# Mutating a nanobody against a Spirochaetota toxin

Our target was a toxin, or possibly one domain of it, from an unclassified Spirochaetota bacterium.

Target sequence: MNFDFNKEKNELIDKERGISFYQVIEIISEKGVLLDINHPNPEKFPNQKMFVIEIDHYTYCIPYVINNETYFLKTIYANRNFLYLLKEDANE

Starting nanobody, numbered sequentially along the chain: EVQLQASGGGLVQAGGSLRLSCAASRSSSRIALMGWYRQAPGKQRELVASITSTGHIIYPDSVKGRFAISRDNAENTVYLQMNSLKPEDTAVYYCNTLTDNVRRFWGQGTQVTVSS

Predicted structure:
């Protein structure tokens, strides 16, 4: 499974949010994803899919496209709307 | 290509401490992420700790508060300080790197054995 991303975007996300695509790739590779779905806004992003992952007990969304069997990651953002995926394991 | 040389494993009593180190060879690519994984017999390999070149760290709950990862960017070396060791920490520990062009390299592994 091959990953790629824009390196300038990675530096911006790292500086602004304290998270990098390198950590995301590690989590996907070693722990897997909570969801792998079509992008929830298909009119604006018709060819994008989205990973949902857990980082440090919180849920993050990773929009991506597939180019020549490479997963190209677009961005990383926290999203509380997926927190329910963590609470089911804890019997909330 | 990145070659990894790990050291510091051994036998220790429960409650004790060990310090692992792993030096990466020089490479044309920068090393974006360094980490430690472990594998006990009959179990899947699991992440123990990872650290980016900018200092962002991940620990799973099983080691959080007991293990500390650090890295020396100038020497391309990653360290794992393991405190309050438990028999459940017994495993082969592997260092690992991810380069900035997203290539992964593994060390040979070092045995850590924690006796009760």
């Amino acid at each position: 499974m091959n990953f790629d991303f824009n390196k300038e975007k990675n530096e911006l996300i790292d500086k602004e949010r304290g998270i990098s695509f390198y950590q995301v790739i590690e989590i996907i590779s070693e722990k897997g994803v909570l969801l792998d779905i079509n992008h929830p806004n298909p009119e604006k992003f018709p060819n994008q899919k989205m990973f949902v992952i857990e980082i440090d007990h919180y849920t993050y969304c990773i929009p991506y496209v597939i180019n020549n069997e490479t997963y190209f990651l677009k961005t990383i953002y926290a999203n509380r709307n997926f927190l329910y995926l963590l609470k089911e394991d804890a019997n909330e | 290509e990145v070659q990894l040389q790990a050291s510091g494993g051994g036998l220790v009593q429960a409650g004790g401490s060990l310090r692992l180190s792993c030096a990466a060879s020089r490479s044309s690519s920068r090393i974006a992420l360094m980490g430690w994984y472990r594998q006990a017999p009959g179990k899947q390999r699991e992440l123990v700790a990872s650290i980016t070149s900018t200092g962002h760290i991940i620990y799973p709950d099983s080691v959080k508060g007991r293990f500390a990862i650090s890295r020396d960017n100038a020497e391309n070396t990653v360290y794992l300080q393991m405190n309050s060791l438990k028999p459940e920490d017994t495993a082969v520990y592997y260092c690992n790197t991810l380069t900035d062009n997203v290539r992964r390299f593994w060390g040979q592994g070092t045995q850590v054995t924690v006796s009760s």

Every structure and outcome here was computed, and none was confirmed by experiment.

## S50N, T54K and D100L

We began with S50N and T54K in the nanobody's CDR2 and D100L in CDR3. S50 had hydrogen-bonded to the target's E26, T54 to its D14, and the D100 backbone to its K7 and Y22.

The predicted effect was strongly negative, and no reliable pose emerged. Disturbing several polar anchors together may have been too much. The starting design remained the incumbent, our best so far.

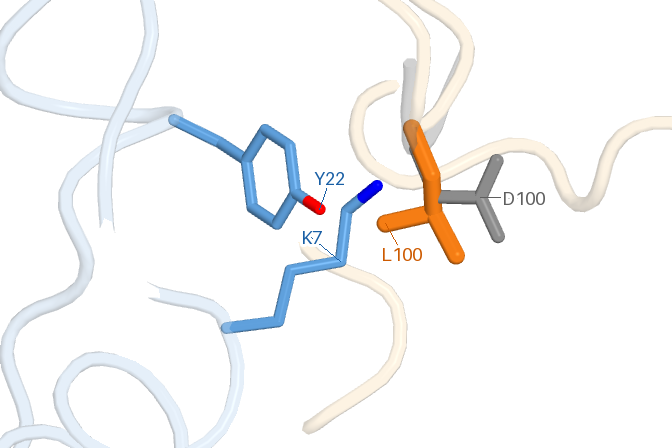
D100L near target K7 and Y22, with the old side chain gray, the new one orange and target residues blue. Here and below, any dashes link polar atoms that lie close in one sampled model; some don't hold up in repeat predictions, and the text doesn't count them.

## S28T, L33Y and I58L

Next came S28T and L33Y in CDR1, with I58L in CDR2. S28 had no lasting contact, L33 lay against target E26, and I58 against target Q23 and I27.

This variant ranked better and became the incumbent. Y33 spread across target Y22, Q23 and E26, while T28 stayed uninvolved and L58 only grazed Q23. Elsewhere, binder N96 gained a hydrogen bond to target E26 and binder L98 reached target I25, though binder L47 left E26. The broad tyrosine ring plausibly covered this helix better than leucine, but it was not tested alone.

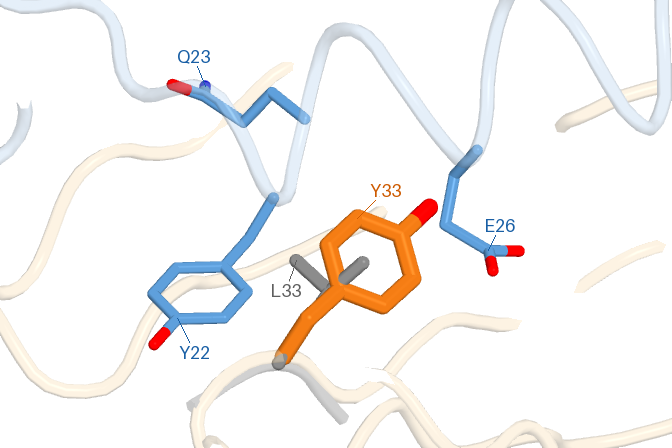
L33Y beside target Y22, Q23 and E26.

## Y33L, T54V and D100N

This round combined Y33L, T54V and D100N. The ring had covered target Y22, Q23 and E26, T54 had bonded to target D14, and the D100 backbone to target Y22.

The combination was predicted to be highly deleterious and could not be placed with confidence. Valine resembles threonine but lacks its hydroxyl, so losing the D14 bond along with the ring was a likely cost.

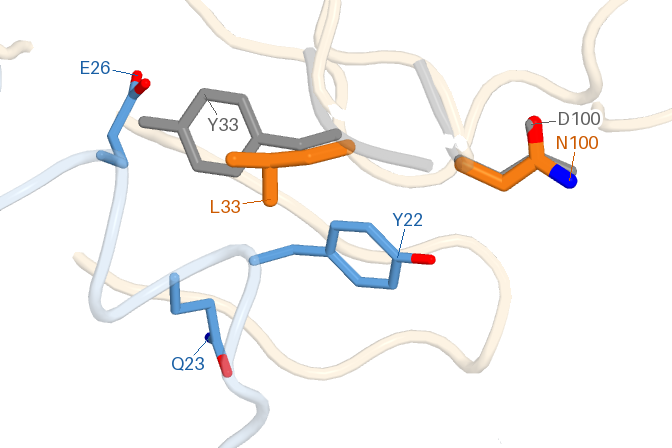
Y33L and D100N with target Y22, Q23 and E26.

## Y33W and L98I

Y33W enlarged the ring over target Y22, Q23 and E26, while L98I altered a CDR3 leucine resting on target Y22 and I25.

The pair ranked far worse. W33 no longer reached Q23, and I98 added contact with E26. Binder T52 and T54 also lost their packing on the target, suggesting that the new shapes nudged CDR2 out of position.

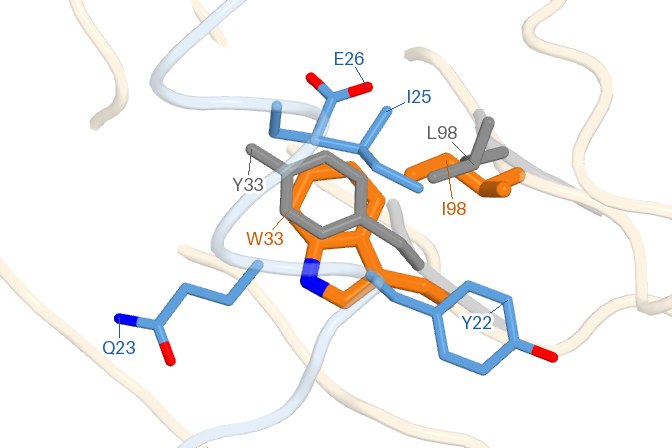
Y33W and L98I among target Y22, Q23, I25 and E26.

## L58Y and T99I

L58Y and T99I changed two lightly engaged residues: L58 had brushed target Q23, and T99, in CDR3, had brushed target Y22.

Together they were expected to reduce affinity sharply, and the pose became uncertain. Such faint contacts did not explain the loss.

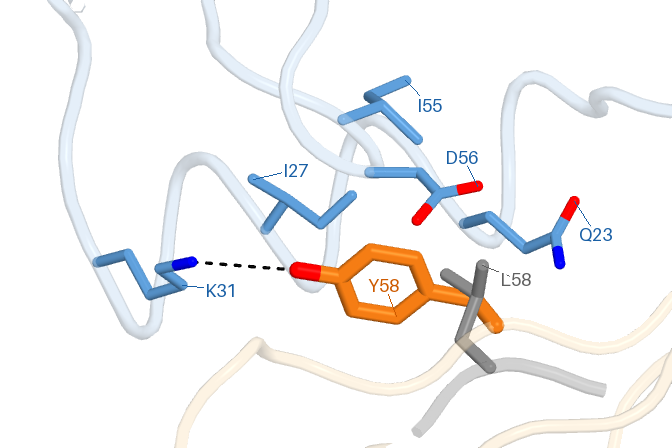
L58Y near target Q23, I27, I55 and D56.

## T54S, L98F and D100P

Then we had T54S, L98F and D100P. T54 had bonded to target D14, L98 had sat on target Y22 and I25, and the D100 backbone had bonded to Y22.

Here the predicted effect was heavily negative. Serine kept the D14 bond, and F98 added contact with target E26. The backbone bond at 100 moved to target K7, and binder R45 lost its salt bridge to target E30. Proline's rigidity or phenylalanine's bulk may have reshaped CDR3.

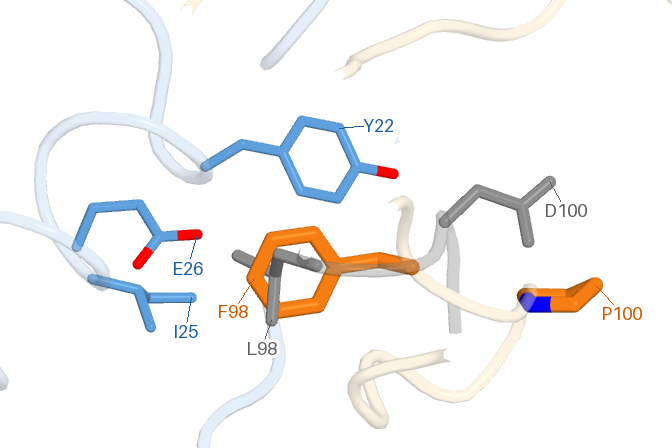
L98F and D100P with target Y22, I25 and E26.

## L58N and V102L

L58N made the residue skimming target Q23 polar. V102L lengthened a CDR3 side chain nestled against target F3, F5 and I25.

The variant ranked much worse, with no dependable pose. Asparagine may have suited its surroundings poorly, but the two effects could not be separated.

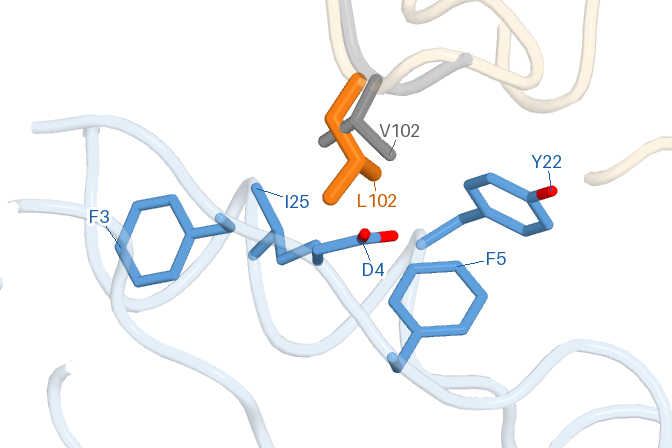
V102L by target F3, F5, Y22 and I25.

## R30S and H56R

R30S replaced a CDR1 residue with no stable target contact. H56R replaced a CDR2 histidine that hydrogen-bonded to target D14 and lay against target G18.

The pair was predicted to be beneficial and gave us a new incumbent. S30 made no lasting contact either. R56 stayed on G18, formed a salt bridge with D14 and bonded to that residue's backbone. Arginine's long, positive side chain, rich in hydrogen-bond donors, was the likelier contributor.

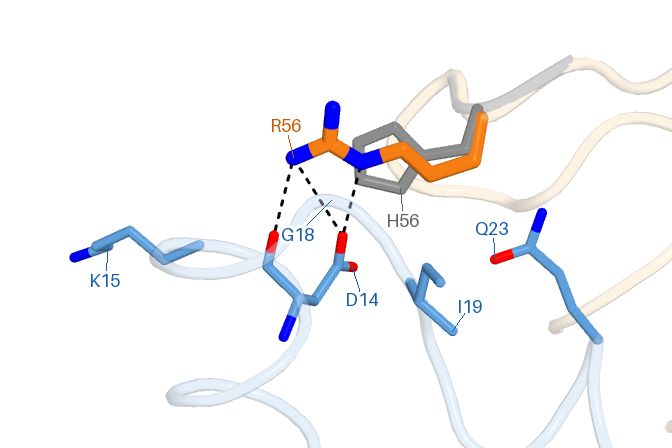
H56R beside target D14, K15 and G18.

## D100I, V102L and R104K

D100I, V102L and R104K all fell in CDR3. The D100 backbone had bonded to target Y22, V102 had touched target F3, F5 and I25, and R104 had formed salt bridges with target E26 and E30.

This set was expected to enhance affinity, and we carried it forward. I100 kept the backbone bond, K104 kept the salt bridges, and L102 traded F3 for Y22, perhaps fitting that hydrophobic patch more snugly. Notice that V102L had also appeared in a losing variant, so its companions mattered.

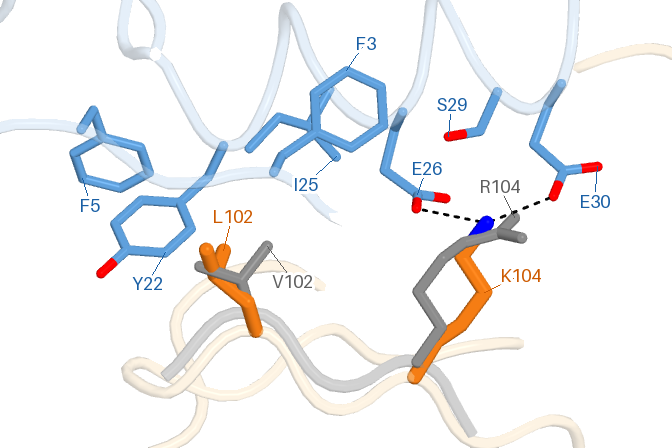
V102L and R104K along target F5, Y22, I25, E26 and E30.

## Y33W and L98I

Y33W and L98I returned on the updated incumbent, where Y33 still covered target Y22, Q23 and E26, and L98 touched target Y22 and I25.

They ranked far worse, this time without a credible pose. Losing on both backgrounds suggested that at least one of these shapes fitted the helix badly.

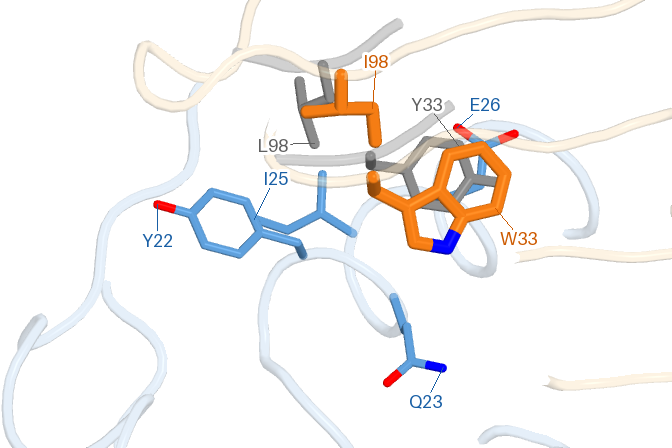
Y33W and L98I near target Y22, Q23, I25 and E26.

## L58T and T99M

By now L58 rested on target I55, while T99 still only skimmed target Y22. The mutations were L58T and T99M.

The prediction was strongly deleterious, with no settled pose. Shorter, more polar threonine may have given up the hydrophobic contact with I55.

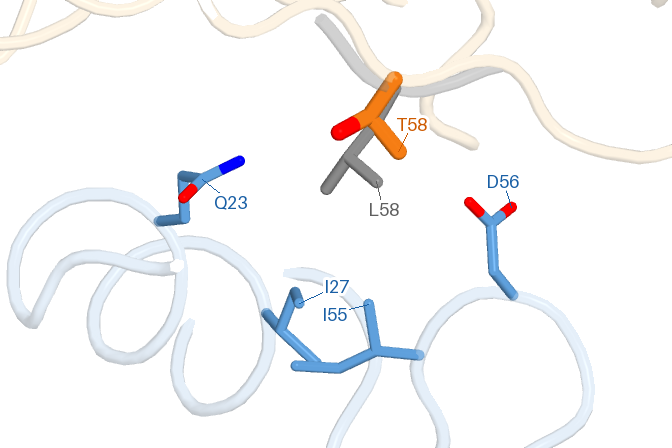
L58T near target Q23, I27, I55 and D56.

## Y33I, T54R and I100V

Y33I, T54R and I100V changed the ring on target Y22, Q23 and E26, the hydroxyl bonded to target D14, and the residue whose backbone held Y22.

A large reduction in affinity was expected, and the placement was unreliable. Arginine might seem a natural partner for D14, but with binder R56 already there, it may have crowded the site just as the ring was lost.

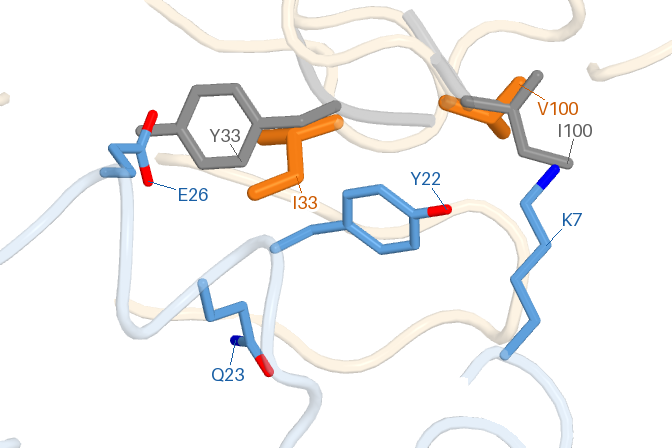
Y33I and I100V with target K7, Y22, Q23 and E26.

## Y33L and K104R

Y33L and K104R restored two starting residues. Y33 had spanned target Y22, Q23 and E26, and K104 had paired with target E26 and E30.

This variant ranked worse, though less drastically than the other losers. L33 missed Q23, R104 bridged only to E26, and binder N96 lost its bond to E26. Binder L58 shifted from target I55 to Q23 and I27. A looser hold on the helix was a plausible cause.

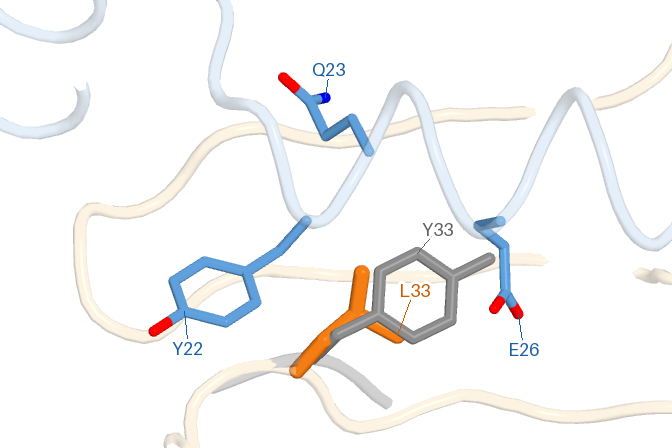
Y33L against target Y22, Q23 and E26.

## Y59D, L98H and L102A

Y59D changed a CDR2 residue just touching target D56. L98H and L102A changed the leucines on target Y22 and I25, with L102 also reaching target F5.

The predicted effect was severely negative, leaving no trustworthy pose. Polar histidine and tiny alanine probably covered the hydrophobic patch poorly, and D59 may have repelled the target's D56.

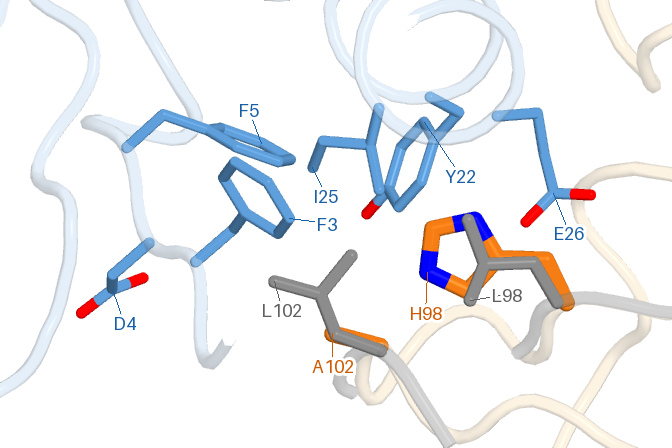
L98H and L102A near target F5, Y22 and I25.

## R56Y, L58V and T99F

Next were R56Y, L58V and T99F. R56 had gripped target D14, L58 had leaned on target I55, and T99 had grazed target Y22.

The trio ranked far below the incumbent and yielded no convincing pose. Tyrosine could not supply the salt bridge, and valine may have fallen short of I55.

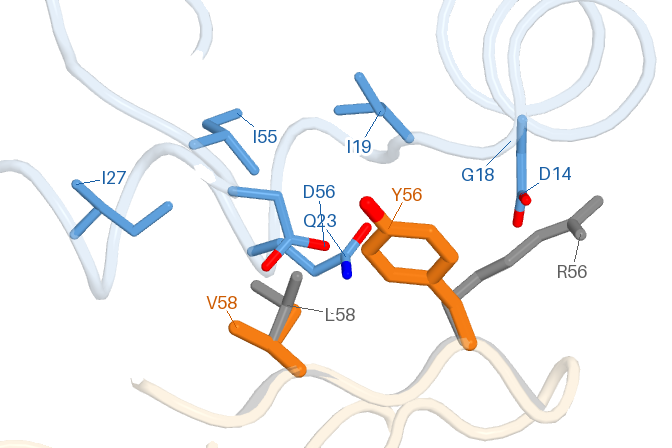
R56Y and L58V with target D14, G18, Q23 and I55.

## L98M, T99V and K104R

L98M, T99V and K104R took us back to CDR3. L98 had lain on target Y22 and I25, T99 had brushed Y22, and K104 had bridged to target E26 and E30.

The set was predicted to be markedly deleterious. Locally, things looked fine: M98 added E26, V99 still brushed Y22, and R104 kept its bridges while packing against target S29 and E30. But binder Y33 lost Y22 and Q23, so the added contacts may have come at the ring's expense.

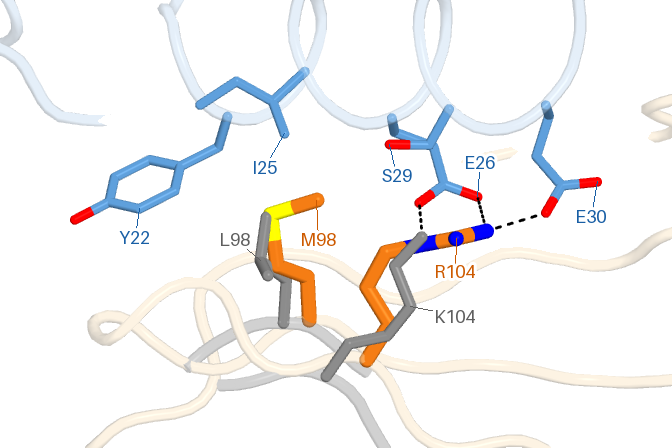
K104R and L98M along target Y22, I25, E26, S29 and E30.

## R56K and T99I

R56K kept the charge of a residue holding both the side chain and backbone of target D14. T99I changed the threonine at the edge of target Y22.

These were expected to reduce affinity greatly, and no clear pose resulted. Lysine may not have reproduced arginine's hydrogen bonds, though T99I had also featured in an earlier loss.

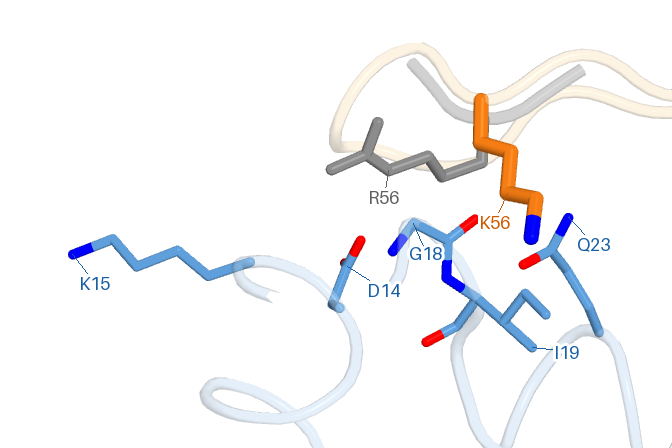
R56K beside target D14, K15 and G18.

## N96V, N101R and K104D

N96V, N101R and K104D again lay in CDR3. N96 had hydrogen-bonded to target E26, N101 had grazed target K7, and K104 had paired with target E26 and E30.

The variant ranked far worse, its pose unresolved. Valine could not make the hydrogen bond, and both new charges probably faced like charges on the target.

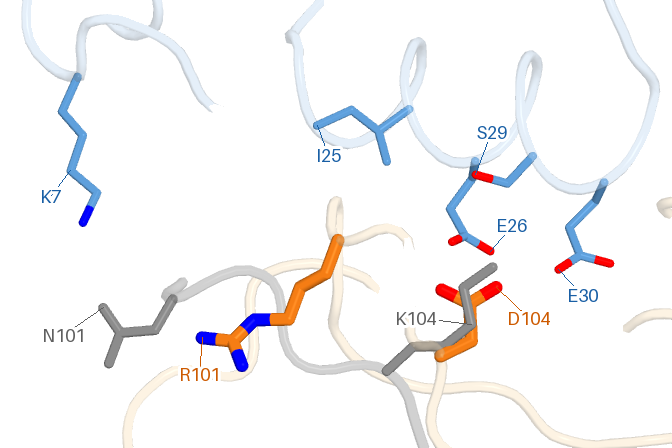
N101R and K104D near target K7, E26 and E30.

## What this target wanted

The best design carried S28T, R30S, L33Y, H56R, I58L, D100I, V102L and R104K. It ranked far better than the start, with a confidently predicted interface.

Final sequence: EVQLQASGGGLVQAGGSLRLSCAASRSTSSIAYMGWYRQAPGKQRELVASITSTGRILYPDSVKGRFAISRDNAENTVYLQMNSLKPEDTAVYYCNTLTINLRKFWGQGTQVTVSS

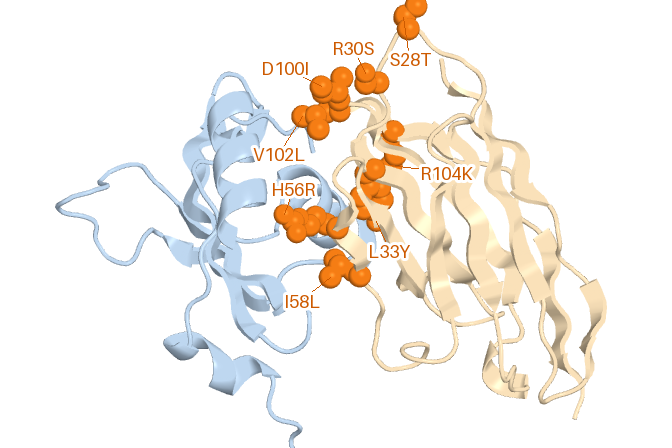
The final complex, with the target pale blue, the binder pale orange and side chains differing from the start as orange spheres.

The predictions favored tyrosine at binder position 33, across target Y22, Q23 and E26, and leucines at 98 and 102 on the hydrophobic patch of target F5, Y22 and I25. Binder I100 held Y22 through its backbone, and L58 rested on target I55.

Around this core, they favored hydrogen-bond donors and positive charges facing the target's acids: binder T54 and R56 at D14, Y37 and N96 at E26, K104 at E26 and E30, R45 at E30, and K64 at D56.

They disfavored variants that replaced Y33, L58, L98 or the seemingly peripheral T99, removed those polar partners, or put negative charge beside the target's acids. Because mutations always came in groups, these preferences remained inferences about combinations.